Mutating a nanobody against a Fibrobacter GIY-YIG domain protein

The starting design was a nanobody of 125 residues that met its target, a GIY-YIG domain-containing protein from Fibrobacter, with its three CDR loops and part of its framework. All structures and binding effects described here were computed, and none was measured. Residues are numbered sequentially along each chain, not by an antibody scheme.

Target: MNNNYYVYILTNKYKTVFYTGVTNDLYRRTLEHKMKVNDGFSEKYNADCLVYYELFFNITDAIKREERLKRWKRKWKMELIEKFNPQWKDLFEEIGDACSVAGMTV

Starting design: EVQLVESGGGLVQPGGSLRLSCAASGVTFRVNTMGWFRQAPGKGREFVATHERVLGNSRTNYADSVKGRFTISRDNAGNSVYLQMNSLRAEDTAVYYCLFINPFLSTGSGAAQYWGQGTQVTVSS

A model of the two together, with the target as the first chain:
């Protein structure tokens, strides 16, 4: 049985906070982060926008990548994200491209 | 529901080439991963290659054992994935399985995965 794992990066609207994690369920984990925004901190510090992910089939490799990315400077994380997601879209919102009508602004 | 139909396996001499195809039907998401695993007799399934589609971009990954010899690609519609296998060796002999992952469709225990039936590749003199 081959499981899949994702190393992912969340950021806030202002790109001032970066959170790196690993999960076997990217949708559920991202939703959990979005649901935690009511803890009394300002919206400025809540990192709930999914801006990057990277697939692994081996948990040890995923953990090693996560640990390396956590230690990266902010500049290096931004360069990685911009190569993957140059428009800095919340990839959680874009997954509904096949399941929802795109084109409505907030 | 996603369904995968594989083709292109067969018998080939060492140094030869084969091209595997996998057609996906029932695909409703543009963000997805397709790829190939293989299973030699008496071994577990081994990663070969993936092609990820993400919002107008793509990424490919290869197992070290196949880098430079195998190339994964997709058609423009994105519903078929191909594995061009060059410079084949006896150790490439295996059943090759197509994989489709929807990274954002949770099953409660992980992202939804779909597997093909497998196609046999045999590299022998």

Binder F37, F47, T50, L99 and I101 gathered around target F57, while binder T33 rested on target L55. In CDR2, binder V54, N57 and R59 engaged target F84, and R59 also hydrogen-bonded to target Y52 and the Y53 backbone. From CDR3, binder F104 lay in a hydrophobic patch of the target, and Q113 hydrogen-bonded to target N4. Each step mutated the current lead, meaning the best design so far, and was compared with it.

1. The first step combined R59Y and G108W. Binder R59 had hydrogen-bonded to target Y52 and the Y53 backbone and packed against F84; binder G108 had only grazed target D25 and R28. Introduced into this binder, the pair was a predicted setback for binding and was dropped. Binder Y59 kept the packing but neither hydrogen bond, and W108 found little to touch. Tyrosine probably could not replace the long reach and multiple donors of arginine.

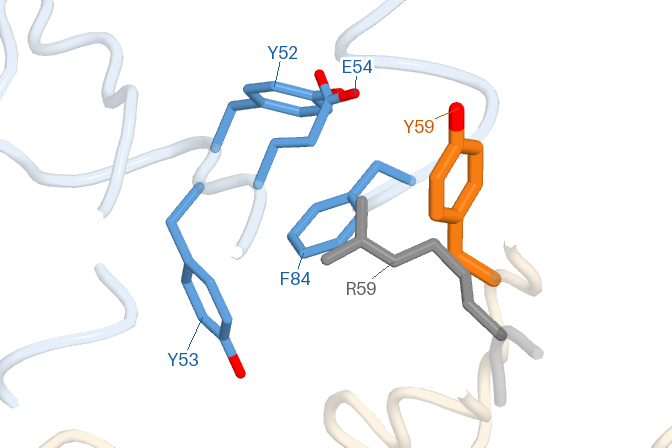
Binder R59Y beside target Y52, Y53, E54 and F84, with the old side chain gray, the new one orange and target residues blue. These views use one predicted model apiece and draw its polar contacts as dashes; the description keeps to bonds found in a majority of the models.

2. Next came L55V, F104G and A111S. Binder L55 had rested on target L91 and E94, binder F104 on target L26, Y27, L50, Y53 and I95, and binder A111 lightly on target N4 and N24. According to the structural model, these mutations greatly decreased binding. No reliable pose emerged. Removing the large aromatic ring was a plausible cause, though not an isolated one.

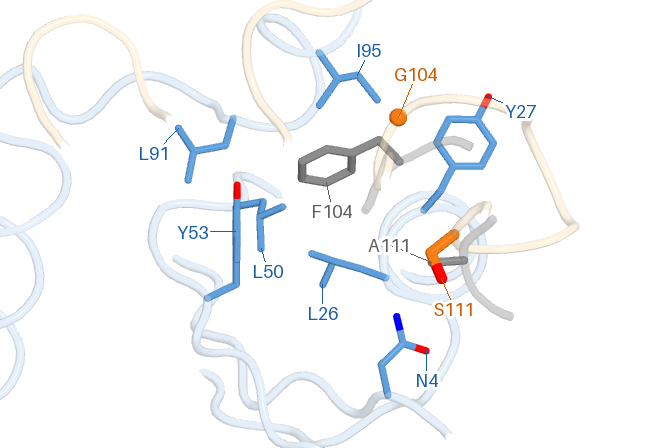
Binder F104G and A111S, overlaid on the lead's pose, near target N4, L26, Y27 and L50.

3. This step paired T28A with I101V. Binder T28 had no steady contact, whereas I101 packed against target F57. Following these mutations, predicted binding was essentially unaltered, and the current lead stayed. Binder V101 lay against target L55 instead, so one hydrophobic contact may simply have replaced another.

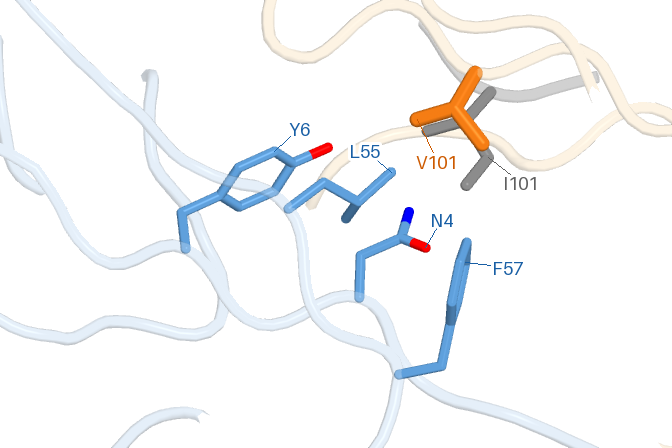
Binder I101V with target N4, Y6, L55 and F57.

4. V31A, F104G and S109P were made together. Binder V31 had brushed target Y53 and binder S109 target N24, while F104 occupied the hydrophobic patch. The resulting complex was predicted to be far looser than with the current lead. It could not be placed with confidence. F104G was the only mutation shared with step 2, strengthening the suspicion that the patch needed filling.

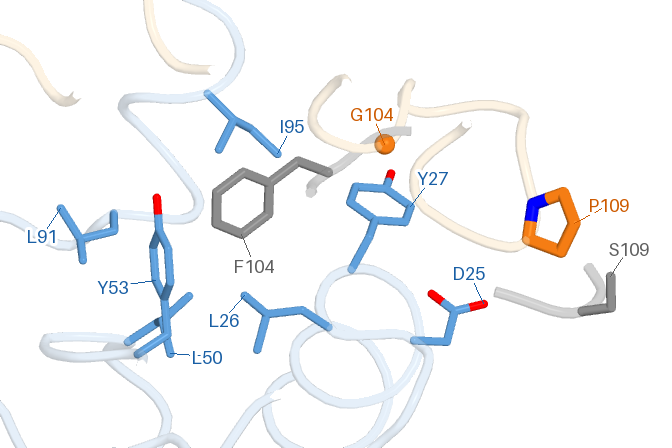
Binder F104G and S109P, overlaid on the lead's pose, near target D25, L26, Y27 and L50.

5. L55G, I101T and F104L altered binder side chains that had touched target L91 and E94, target F57, and the hydrophobic patch, respectively. Adding them was expected to make binding much weaker. The model found no dependable arrangement. Each removed nonpolar surface, so leucine's fitness as a substitute for phenylalanine could not be judged separately.

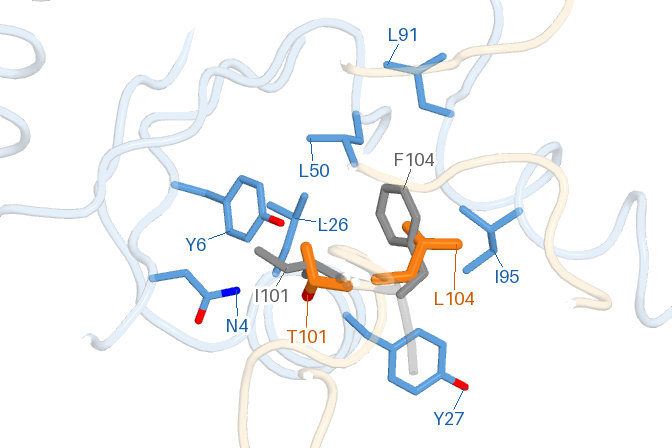
Binder F104L and I101T, overlaid on the lead's pose, near target Y6, L26, Y27 and L50.

6. V31W and G108N enlarged two lightly engaged binder residues, V31 near target Y53 and G108 near target D25 and R28. The pair was best regarded as neutral for predicted binding and was not kept. Binder W31 reached target E94 and I95, while N108 made no steady contact. Added contact alone was evidently no guarantee of a better design.

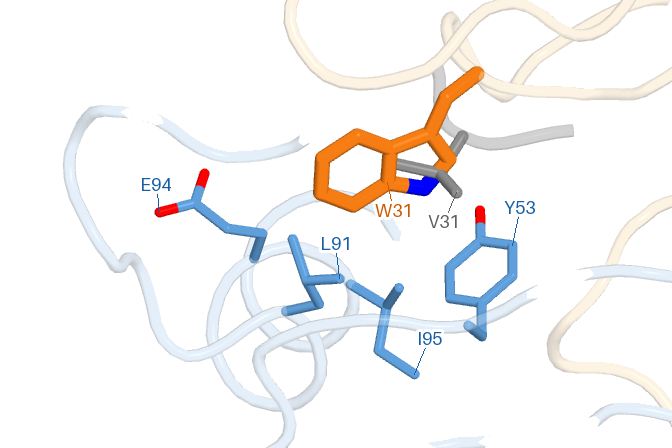
Binder V31W with target Y53, L91, E94 and I95.

7. L55G was next paired with N102D. Binder L55 had packed against target L91 and E94; binder N102 had no consistent partner. In this binder, the mutations were a major predicted setback. No trustworthy pose remained. Lost packing, a more flexible CDR2 or the new negative charge could each have contributed.

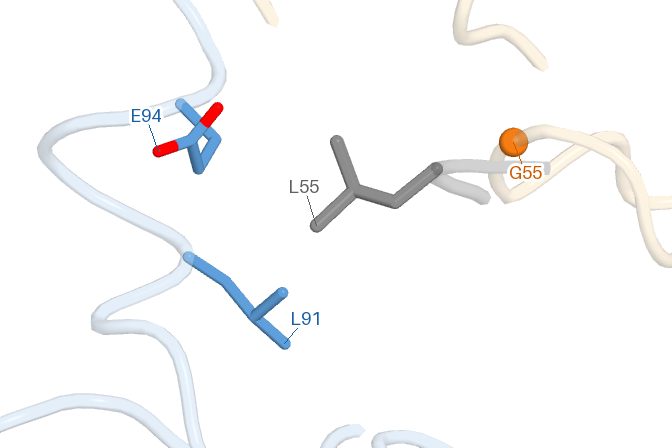
Binder L55G, overlaid on the lead's pose, near target L91 and E94.

8. T28W and I101M replaced binder T28, which lacked steady contacts, and binder I101, which lay against target F57. According to the model, binding decreased sharply. The pose was uncertain, leaving no contacts to explain why. These positions had accepted smaller residues in step 3, so bulk or shape may have mattered.

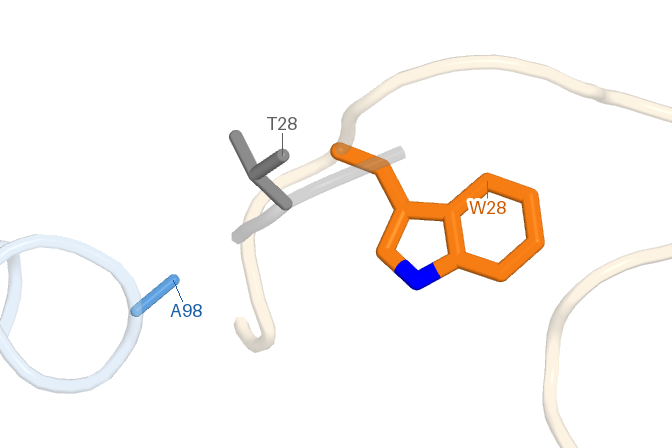
Binder T28W, overlaid on the lead's pose, near target A98.

9. V31I and S109N changed binder residues that had barely reached target Y53 and N24, respectively. Following these mutations, predicted binding was enhanced, and the variant became the current lead. Binder I31 packed against target Y53 and L91, while N109 had no steady contact. Isoleucine's extra carbon plausibly bridged a small hydrophobic gap that tryptophan had not filled in the same way, although the two mutations were not separated.

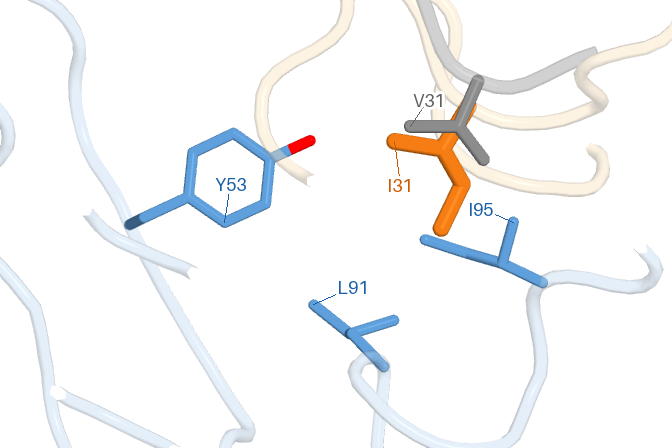
Binder V31I with target Y53, L91 and I95.

10. F29I was combined with T50L. Binder F29 had skimmed target D97, and binder T50 had packed against target F57. The complex bearing both was likely far looser, by prediction, than that of the current lead. Binder I29 found no steady partner. Binder L50 touched target L55 and F57, but binder T33 lost target L55, N57 lost its hydrogen bond to the target F84 backbone, and R59 lost packing on target E54. In these surroundings, leucine may have displaced its neighbors.

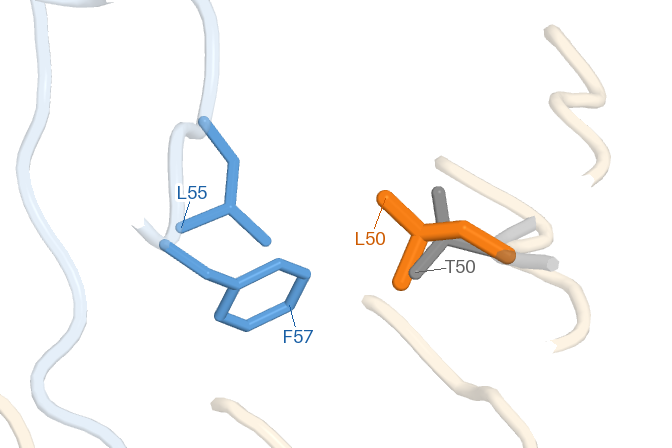
Binder T50L with target L55 and F57.

11. This step made L55G and the reversion N109S. Binder L55 had been lying against target K89, L91 and E94, and N109 had no stable contact. Adding the pair was expected to make binding weaker, so it was set aside. Binder G55 scarcely touched target E94, S109 only grazed target R28, and binder T33 and N57 lost contacts as in step 10. As in the earlier glycine variants, CDR2 had probably lost a useful support.

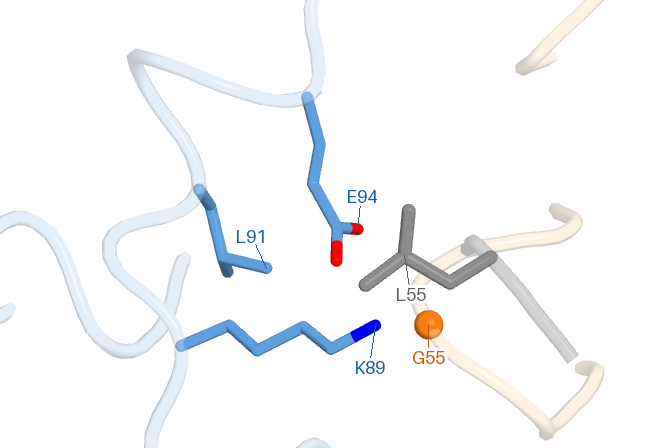
Binder L55G with target K89, L91 and E94.

12. F104Y and G108R followed. Binder F104 now touched target L26, Y27, L50, Y53, L91, F92 and I95, while G108 skirted target D25 and R28. The pair amounted to a predicted downgrade. Binder Y104 hydrogen-bonded to the target L91 backbone but retained packing only with target L26 and I95, and R108 had no steady partner. Satisfying the hydroxyl may have drawn the ring away from its nonpolar neighbors.

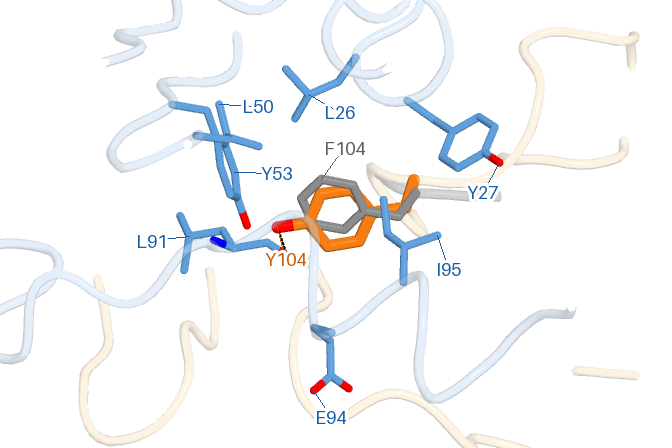
Binder F104Y with target L26, Y27, L50, L91 and I95.

13. N57G and F104G removed the binder side chains that had hydrogen-bonded to the target F84 backbone and filled the hydrophobic patch. Introduced together, they were a severe setback for predicted binding. No credible pose was obtained, as with every variant carrying F104G, which again suggested that the ring served as an anchor.

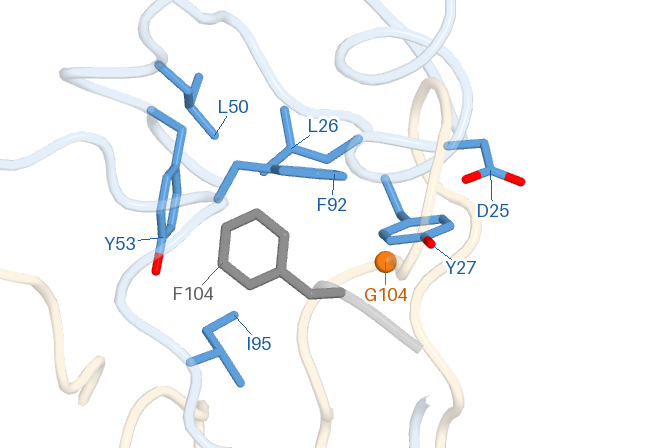
Binder F104G, overlaid on the lead's pose, near target L26, Y27, L50 and F92.

14. F29I, E52T and G56D were applied together. Binder F29 had grazed target D97, binder E52 had grazed target Y53 and L55, and G56 had no steady contact. According to the model, the mutations increased binding, and this design became the current lead. Binder I29 packed against target I95 and binder T52 against target Y53; D56 had no regular partner. Binder N57 exchanged its hydrogen bond for packing on target P86. Replacing a charge beside hydrophobic residues with compact threonine may have helped, but credit could not be divided.

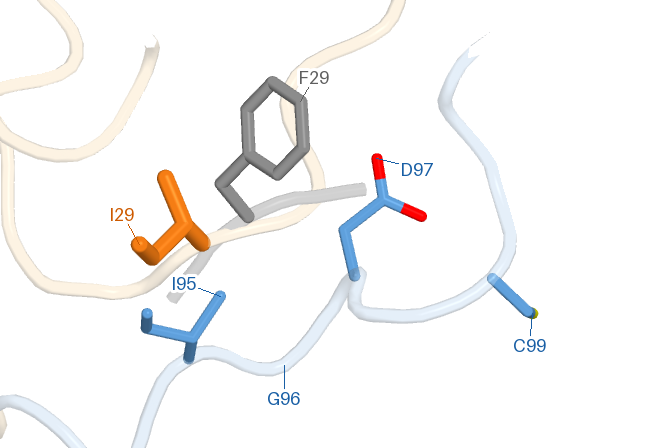
Binder F29I with target I95, G96, D97 and C99.

15. T50I, T52Y and N102L enlarged binder residues that had packed against target F57, packed against target Y53 and brushed target Y6, respectively. Following these mutations, predicted binding was greatly reduced. The binder had no well-defined pose. Their combined bulk may have crowded the target's strands.

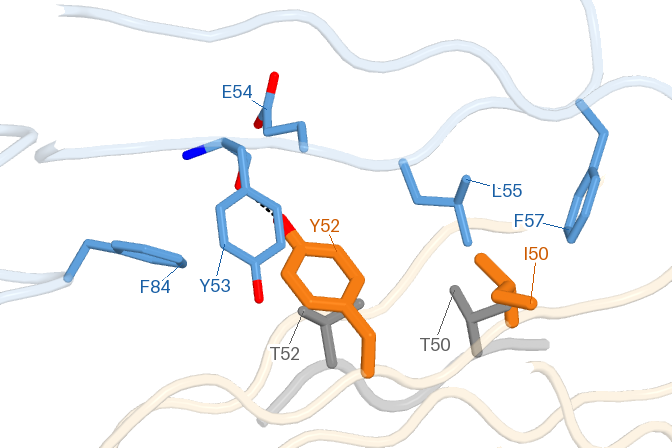
Binder T52Y and T50I with target Y53, E54, L55 and F57.

16. T50L returned, now with S58Q. Binder T50 had rested on target F57, and S58 had no steady contact. The complex bearing both was predicted to be tighter, and the variant became the current lead. Binder L50 packed against target F57 and binder F104 gained target F92, although binder F47 lost target F57 and binder T52 and R59 lost contacts with target Y53. Q58 had no steady partner. The design differed from that of step 10 only by E52T, G56D and S58Q, so leucine's value apparently depended on the rest of CDR2.

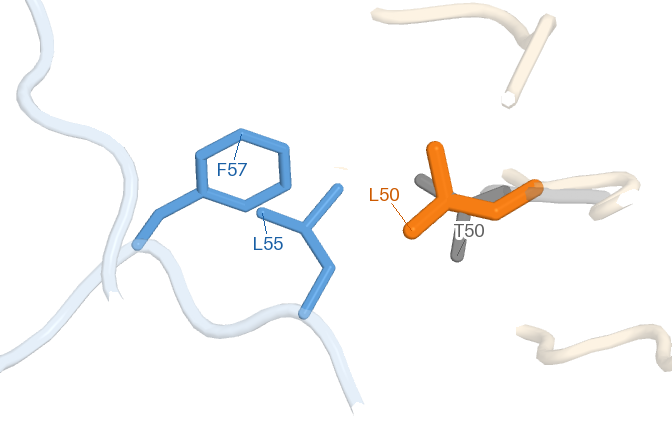
Binder T50L with target L55 and F57.

17. F104D was paired with T107S. Binder F104 had been nestled among target L26, Y27, L50, L91 and F92, while T107 barely met target N3. Adding these mutations was expected to make binding far weaker. No convincing pose resulted. Aspartate would both underfill the patch and bring charge into nonpolar surroundings, making it the likelier cause.

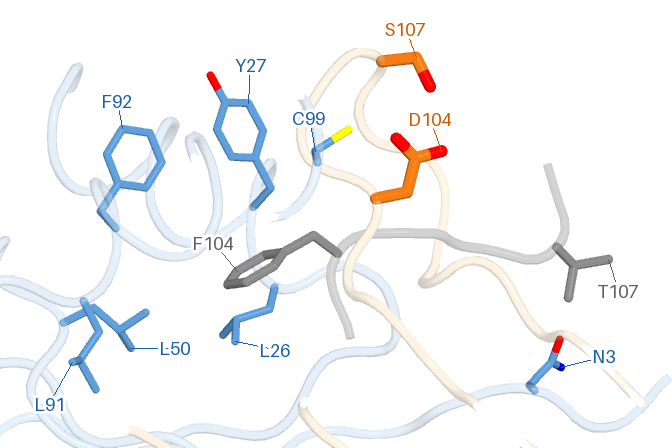
Binder F104D and T107S with target N3, L26, Y27, L50 and F92.

18. L99W and Q113L came next. Binder L99 had packed against target F57, and binder Q113 had both packed against and hydrogen-bonded to target N4 and N2, the latter through its backbone. Together they represented a large predicted downgrade. The model could not settle on a pose. Tryptophan may have overfilled the space beside target F57, and leucine could not reproduce glutamine's hydrogen bonds.

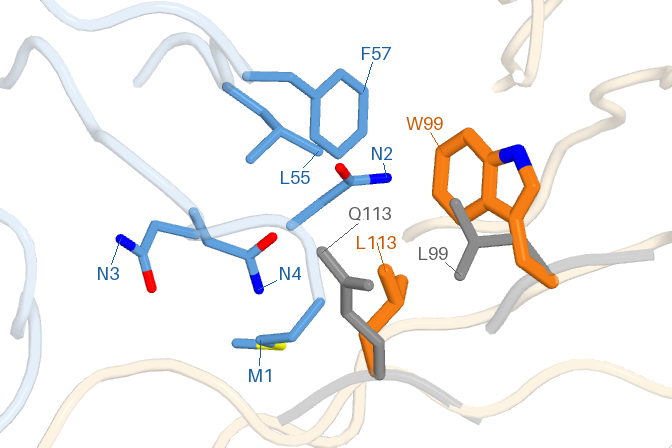
Binder Q113L and L99W, overlaid on the lead's pose, near target N2, N4, L55 and F57.

19. L55M was combined with I101V. Binder L55 had touched target K89 and E94, and binder I101 target N4 and F57. Introduced into this binder, the pair was a large predicted setback. Binder M55 kept only target E94, V101 shifted to target L55, and binder Q113 lost packing on target N2. Because I101V had been tolerated in step 3, either methionine or the changed background probably mattered.

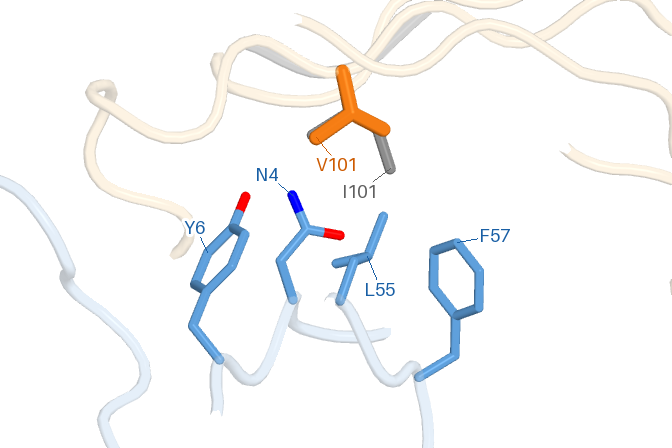
Binder I101V with target N4, Y6, L55 and F57.

The best design overall came from step 16 and carried F29I, V31I, T50L, E52T, G56D, S58Q and S109N. It was predicted to bind far better than the starting design, with a confidently modelled interface.

Final design: EVQLVESGGGLVQPGGSLRLSCAASGVTIRINTMGWFRQAPGKGREFVALHTRVLDNQRTNYADSVKGRFTISRDNAGNSVYLQMNSLRAEDTAVYYCLFINPFLSTGNGAAQYWGQGTQVTVSS

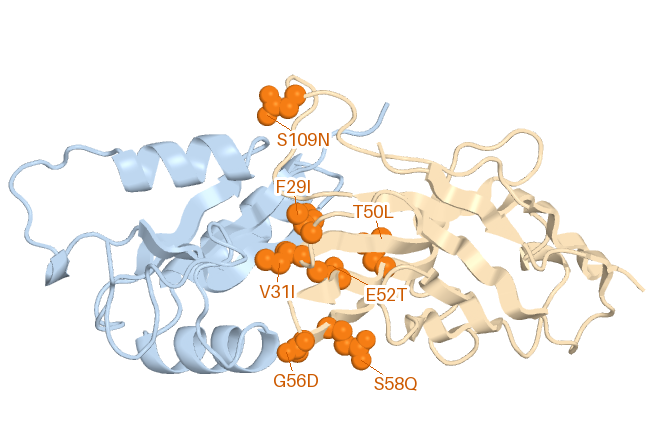
The final complex, with the target pale blue, the binder pale orange and side chains that differ from the start as orange spheres.

The predictions favored a binder that covered this target's hydrophobic surfaces with closely fitted side chains. Phenylalanine at binder position 104 suited the patch of target L26, Y27, L50, L91 and F92. Target F57 was best enclosed by binder F37, L99, I101 and, with a compatible CDR2, L50. Medium-sized aliphatic residues served elsewhere: binder I31 against target Y53 and L91, V54 against target F84 and L91, and L55 against target K89 and E94.

The favored polar contacts came from long side chains. Binder R59 hydrogen-bonded to target Y52 and formed a salt bridge with target E54, despite the nearby like charge of target R65, while binder Q113 hydrogen-bonded to target N2 and N4. Although mutations were always tested in groups, the predictions argued against smaller or more polar residues at binder position 104, glycine at 55, giving up the hydrogen bonds at 59 and 113, and very bulky residues around target F57.